Designing a nanobody against a ribosome-associated protein

The target is the sigma 54 modulation protein / S30EA ribosomal protein from Actinomycetes, or possibly one domain of it. The site spans strands and neighbouring helical and loop segments, mixing charged side chains with leucines and prolines.

Target sequence: MSEPQDARTGILDEVLHLSGGFSEADRPWVREALSGLVPHLSRWDPESMLLDVSVKHRDGKEQQVTLRAELPGYPPLVAKATERNLERAMAEAKRQLIQQIEDEKKKREPKSNRLLRKKMT

Starting nanobody: EVQLVESGGGLVQPGGSLTLSCAASGFTVSEASMAWYRQAPGKKRELVAAIFIDGYTIYMDSVKGRFTISRDNAKNSVYLQMNSLRAEDTAVYYCARKSSPGSLKASWGQGTLVTVSS

In silico complex, binder last:
């Protein structure tokens, strides 16, 4: 399938919607800034996900980035970060969303796998 | 059991309007993220519009200003109001529930055909 390898590196091109405060001119930068999400999204088909990023007060003193994710089997995930610097706000929102995804994964992990991982650490 | 039943598709002239409906059962639409997708012959299915649990909406660029997604909690239904229809809007339209407890896949309806033609 010609699209799977590009979909893994370009999964954000398929699922990432840019909303209020961002435009398509921002997409290359936003994709790069959010690239760390890709490993955490691998268990879902792109068609099954919704991912949206928006910013309020862009270019102001309190730039607020919001990441919204709807992932099948998980509760809705919303991560918000407010920073003076847009890149920092994006990075912090990304970190929060990754944490929420990983927390939800741990809740659904069988207890025997948790005990085995604990022994390895 | 989750069911999504689309209706309201049909033949319409360019510039016309059409309202698609998606009746849901087995869950409450206000507690889920809902979306409309479309698929034209020979093309990949694409997101048209979505409404998140908190009511936030998103639209693909080519339909912004022409299409409106909404939900009616009393009727447990989701709608797509389509105005200023164009030939390129011709497709099978699918309602989807994007959040599904315990599943890695969205729930989909069977689709309703919209044909925009003179």
């Amino acid at each position: 399938m010609s699209e799977p390898q590009d979909a893994r590196t370009g999964i954000l091109d398929e699922v990432l919607h840019l909303s209020g405060g961002f435009s398509e001119a921002d997409r290359p930068w936003v994709r790069e800034a959010l690239s760390g999400l890709v490993p955490h999204l691998s268990r879902w088909d792109p068609e099954s996900m919704l991912l949206d990023v928006s910013v309020k007060h862009r270019d102001g003193k309190e730039q607020q980035v919001t990441l919204r994710a709807e992932l099948p089997g998980y509760p809705p995930l919303v991560a918000k970060a407010t920073e003076r610097n847009l890149e920092r706000a994006m990075a912090e929102a990304k970190r929060q969303l990754i944490q929420q995804i990983e927390d939800e994964k741990k809740k659904r992990e069988p207890k025997s796998n948790r005990l085995l991982r604990k022994k390895m650490t | 059991e989750v069911q999504l039943v689309e209706s309201g598709g049909g033949l319409v002239q360019p510039g016309g309007s059409l309202t698609l409906s998606c009746a849901a059962s087995g869950f409450t639409v206000s507690e889920a993220s809902m979306a409309w997708y479309r698929q034209a012959p020979g093309k990949k299915r694409e997101l048209v519009a979505a409404i998140f649990i908190d009511g936030y909406t998103i639209y693909m660029d080519s339909v912004k200003g022409r299409f409106t997604i909404s939900r009616d909690n009393a009727k447990n239904s989701v709608y797509l109001q389509m105005n200023s229809l164009r030939a390129e809007d011709t497709a099978v339209y699918y309602c989807a529930r994007k959040s599904s407890p315990g599943s890695l896949k969205a729930s989909w309806g069977q689709g309703t055909l919209v044909t925009v033609s003179s």

Numbering is sequential along each chain, without an antibody scheme. The structures and the effect of each replacement are inferred by computation, not measured. Each trial is compared with the best so far, called the working design.

Trial 1 changes A to Y at position 50 in CDR2, where alanine rests against target L50. What is the consequence for binding?

Result: Reduced binding is predicted. No reliable pose emerges, but tyrosine plausibly needs more room than this spot offers.

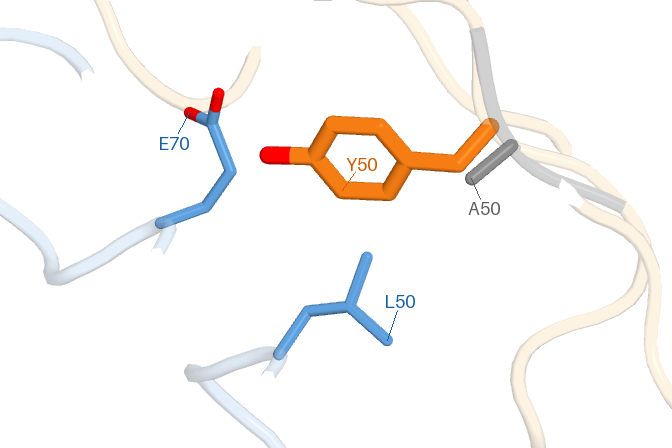
A to Y at position 50 near target L50 and E70, with the old side chain gray, the new one orange and target residues blue. Dashes in these pictures mark polar contacts in a single prediction; only those that persist from model to model count as bonds in the text.

Trial 2 changes I to Q at position 58 in CDR2 and S to F at position 100 in CDR3. I58 contacts target H17 and D52, while S100 shares a backbone hydrogen bond with target G73. Does binding improve?

Result: No, predicted binding declines sharply. The pose is uncertain, and either replacement could be responsible.

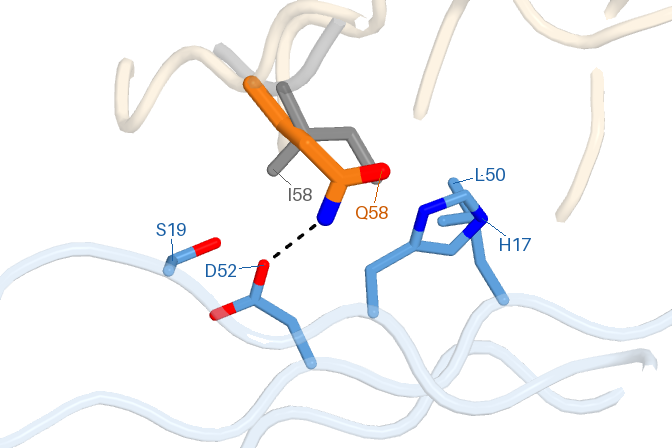
I to Q at position 58 near target H17, S19, L50 and D52.

Trial 3 changes K to R at position 98 in CDR3. Lysine hydrogen-bonds to the backbone of target E47 and lies along target S48, M49 and L50. Briefly, what happens to binding?

Result: The replacement impairs predicted binding. Arginine hydrogen-bonds to the target backbone at E47, S48 and M49, while target L50 trades contact with binder A50 for binder I58. The larger tip may shift the fit, so extra hydrogen bonds need not help.

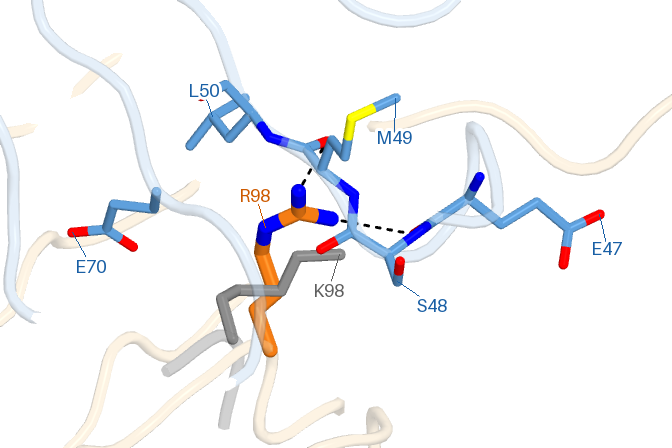
K to R at position 98 near target E47, S48, M49 and L50.

Trial 4 changes S to A at position 99 in CDR3, where serine grazes target E70. Would this hurt binding?

Result: No, it is predicted to help, and A99 joins the working design. Alanine settles against target E70 and L71, suggesting that a methyl group fits here better than a hydroxyl that needs a partner.

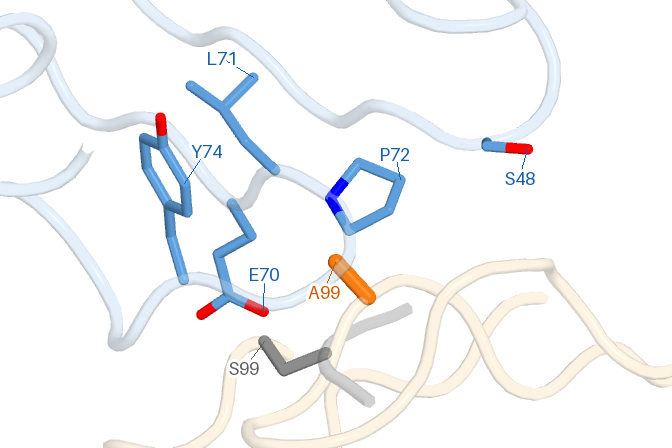
S to A at position 99 near target S48, E70, L71 and P72.

Trial 5 changes L to P at position 104 in CDR3, where leucine now just brushes target P72. Is that bad news for binding?

Result: Yes, predicted binding suffers greatly, and no dependable pose remains. With so little contact to lose, the likelier cause is proline restricting the loop's backbone.

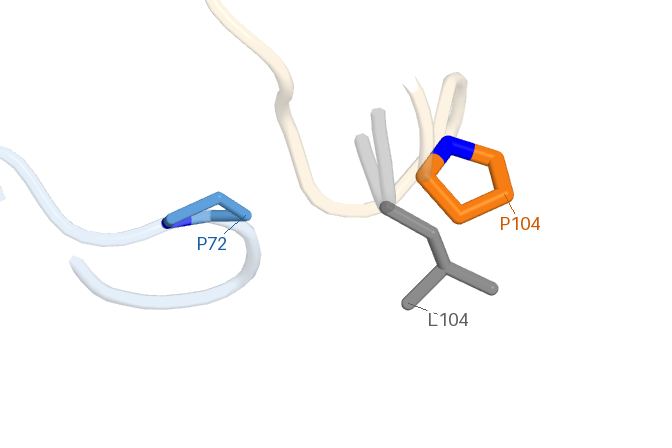
L to P at position 104 near target P72.

Trial 6 changes S to A at position 33 in CDR1 and I to T at position 53 in CDR2. S33 hydrogen-bonds to target E70, as does the backbone of I53, which also leans on target E70 and P76. What follows for binding?

Result: Enhanced binding is predicted, and both replacements are carried forward. A33 rests against target E70. T53 keeps the backbone bond and the contact with target P76, and adds a hydrogen bond to target E70. Binder A99 also gains a backbone bond to target S48. The glutamate may be better served by a hydroxyl at position 53, though this trial cannot divide the credit.

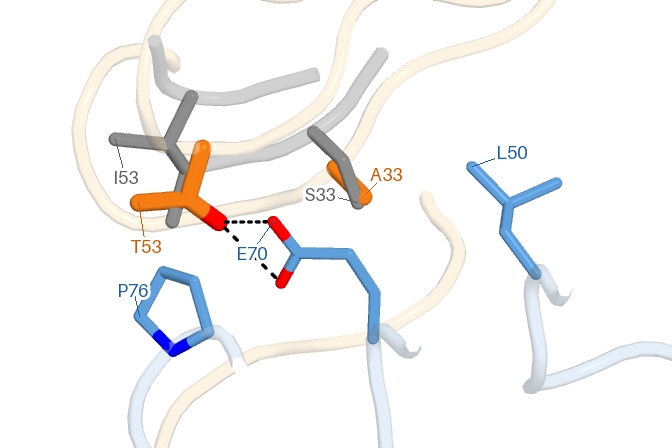
I to T at position 53 and S to A at position 33 near target L50, E70 and P76.

Trial 7 changes F to I at position 52 in CDR2 and K to E at position 105 in CDR3. F52 lies across target L50, R68 and E70, while K105 skims target S48. Is binding better than in the working design?

Result: No, predicted binding falls steeply, with the pose unresolved. Losing the broad ring is a plausible cause, but the charge reversal could also matter.

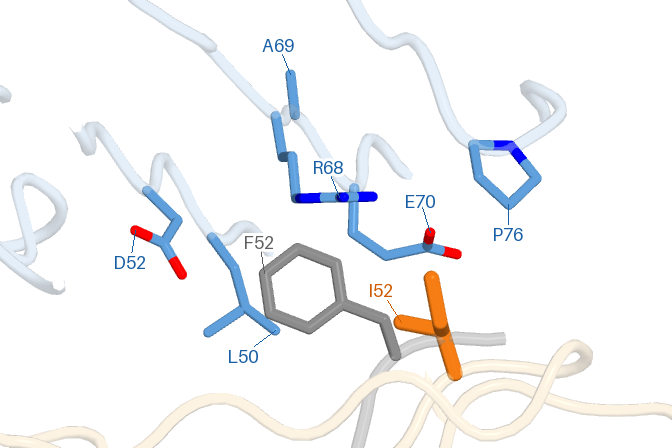
F to I at position 52 near target L50, R68 and E70.

Trial 8 changes K to Y at position 98, whose lysine bonds to the backbone of target E47 and contacts target S48 and L50. In short, what is the effect?

Result: It severely impairs predicted binding, leaving no trustworthy pose. A rigid ring probably cannot follow lysine's slender path to the target backbone.

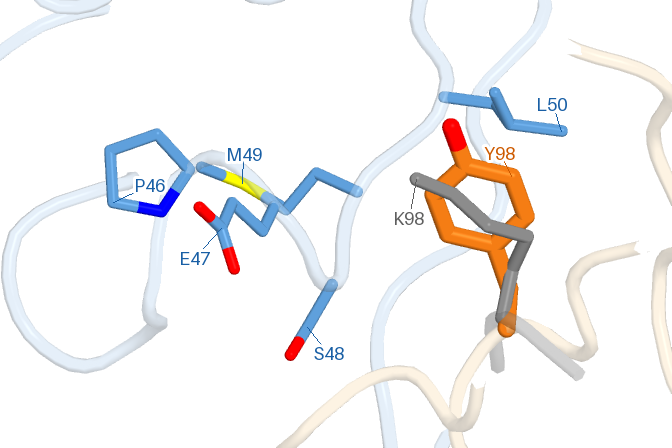
K to Y at position 98 near target E47, S48 and L50.

Trial 9 changes F to K at position 52 and T to N at position 53. F52 covers target L50, R68 and E70, while T53 bonds to target E70 and touches target P76. Would the pair weaken binding?

Result: Yes, it is predicted to hurt badly. The pose is unreliable. A positive charge in place of the ring beside target R68 may be unfavourable, though asparagine's share is unknown.

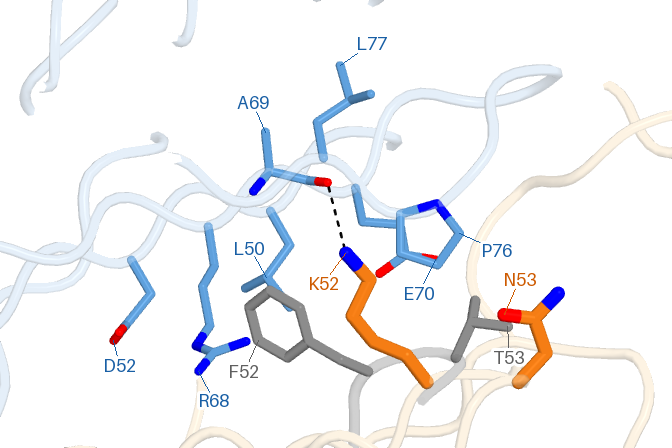
F to K at position 52 and T to N at position 53 near target L50, R68, E70 and P76.

Trial 10 changes K to Y at position 98 and A to S at position 99. K98 bonds to the backbone of target E47. A99 bonds to that of target S48 and nestles against target E70, L71 and P72. Does this spell trouble?

Result: Yes, predicted binding suffers heavily, without a credible pose. This agrees with trials 4 and 8, which separately favour the residues removed here.

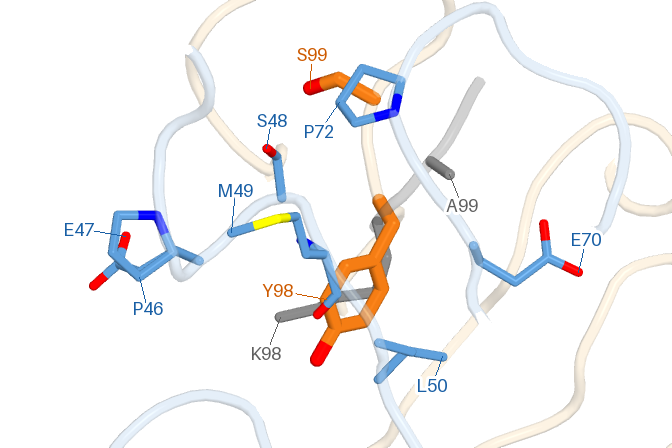
K to Y at position 98 and A to S at position 99, with the variant laid onto the earlier design's pose, near target E47, S48, E70 and P72.

Trial 11 changes A to W at position 50 and T to N at position 53. Alanine meets target L50, and threonine meets target E70 and P76. How does binding respond?

Result: Greatly reduced binding is predicted, and the binder cannot be placed with confidence. Tryptophan may crowd the site, as suspected for tyrosine, but its effect is not isolated.

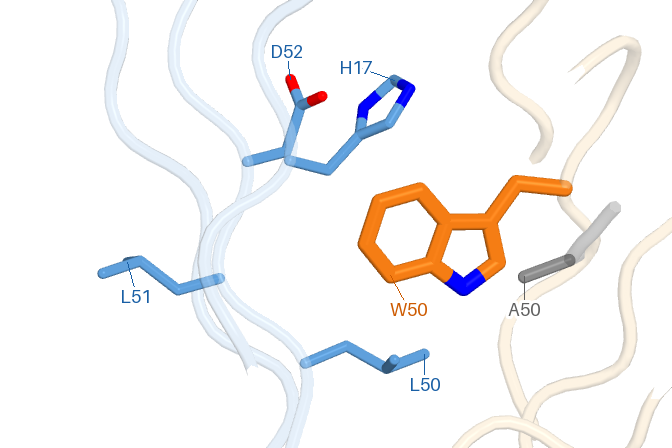
A to W at position 50 near target H17, L50, L51 and D52.

Trial 12 changes K to L at position 98, where lysine reaches along target S48 and L50 to the backbone of target E47. Is binding improved?

Result: No, predicted binding declines sharply. Leucine keeps the contacts with target S48 and L50 but loses the hydrogen bond, suggesting that lysine's charged tip matters.

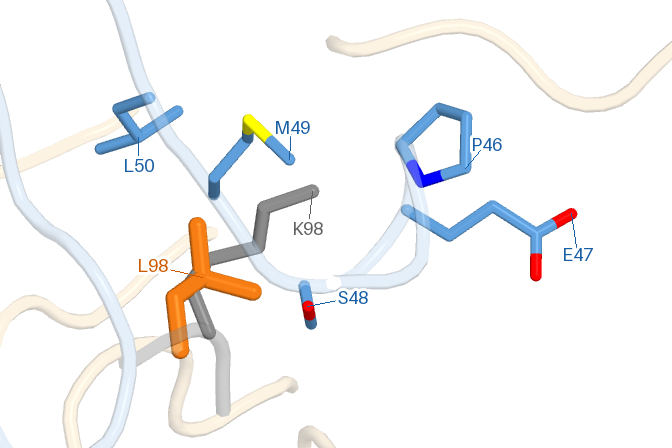
K to L at position 98 near target E47, S48 and L50.

Trial 13 changes A back to S at position 33, where alanine touches target E70. Briefly, what does that do?

Result: It impairs predicted binding. Serine still touches target E70, so the contacts do not explain the drop. The reversal does show that alanine contributes when T53 is present.

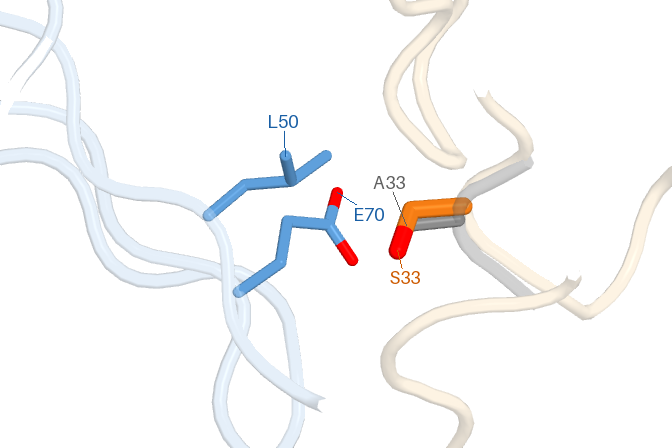
A to S at position 33 near target L50 and E70.

Trial 14 changes F to Y at position 52, whose ring sits against target L50, R68 and E70. Would the added hydroxyl hurt?

Result: Yes, a large loss is predicted. Tyrosine meets the same residues, and binder A106 gains a backbone hydrogen bond to target S48, so contacts give no explanation. Burying an unpartnered hydroxyl is one possible cost.

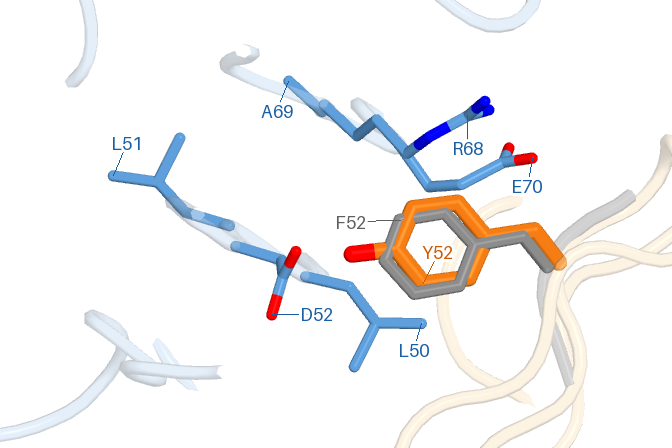
F to Y at position 52 near target L50, D52, R68 and E70.

Trial 15 changes L to Q at position 104, where leucine now rests on target P72. Is this bad news?

Result: No, the news is neutral: predicted binding is about the same, and the working design keeps leucine. Glutamine only grazes target W44, S48, P72 and G73. This tolerance supports a backbone explanation for the proline result.

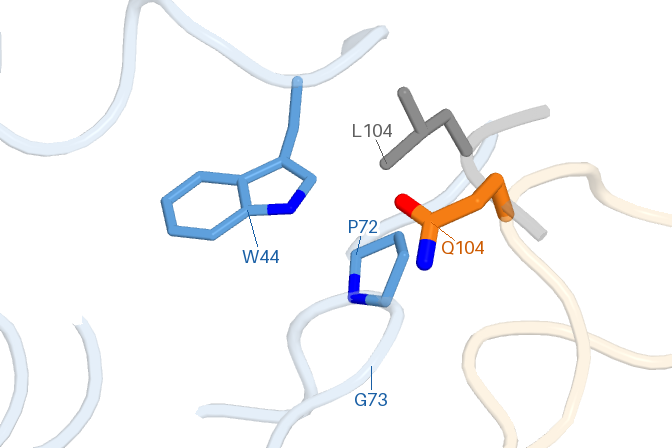
L to Q at position 104 near target W44, P72 and G73.

Trial 16 changes A to L at position 99 and S to T at position 100. The old residues form backbone bonds with target S48 and G73 respectively, and A99 contacts target E70, L71 and P72. What is the consequence?

Result: Much weaker binding is predicted. Both bonds vanish, both new residues merely brush the target, and binder A106 loses its contact with target S48, although binder D54 gains one with target P76. Added bulk at either position may push CDR3 away.

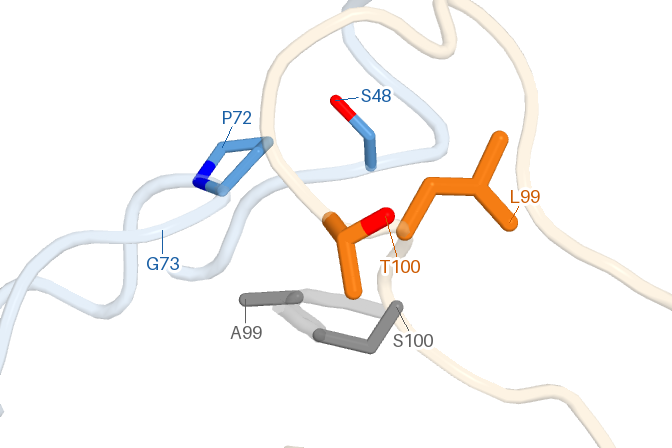
A to L at position 99 and S to T at position 100, with the old binder laid onto the new pose, near target S48, P72 and G73.

Trial 17 changes T to Y at position 53 and S to Y at position 103 in CDR3. T53 bonds to target E70 and touches target P76, while S103 skims target P72 and G73. Does binding improve on the working design?

Result: No, predicted binding drops far. Y53 keeps the backbone bond and the contact with target P76 but loses the side-chain bond to target E70. Y103 still makes little contact, and binder A106 no longer rests on target S48. The lost bond may contribute, though neither replacement is isolated.

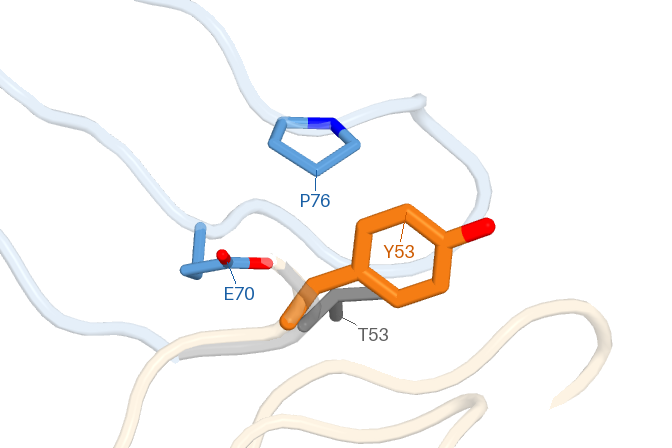
T to Y at position 53 near target E70 and P76.

The best design overall carries S to A at position 33, I to T at position 53 and S to A at position 99. It is predicted to bind far better than the start, with a confidently modelled interface.

Final nanobody: EVQLVESGGGLVQPGGSLTLSCAASGFTVSEAAMAWYRQAPGKKRELVAAIFTDGYTIYMDSVKGRFTISRDNAKNSVYLQMNSLRAEDTAVYYCARKASPGSLKASWGQGTLVTVSS

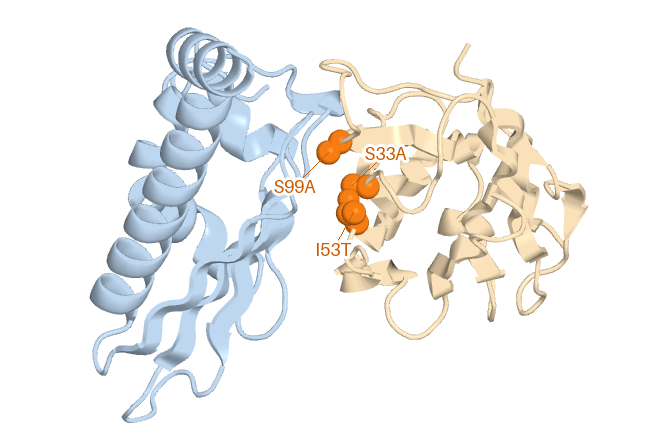
The whole final complex, with the target pale blue, the binder pale orange and side chains that differ from the start as orange spheres.

What, then, does this target want? Around target L50, R68 and E70, the predictions favour alanine at binder positions 33 and 50, phenylalanine at 52 and, less certainly, a hydrogen-bonding threonine at 53. Binder D54 forms a salt bridge with target R68, and binder Y56, I58 and Y59 engage the target's H17 and D52 patch, though none is tested alone.

In CDR3, the predictions favour lysine at 98 reaching the backbone of target E47, alanine at 99, and backbone bonds from positions 99 and 100 to target S48 and G73. Position 104 accepts leucine or glutamine. They disfavour proline there, large rings at 50, even an added hydroxyl at 52, arginine, leucine or tyrosine at 98, and enlarging 99 and 100 together.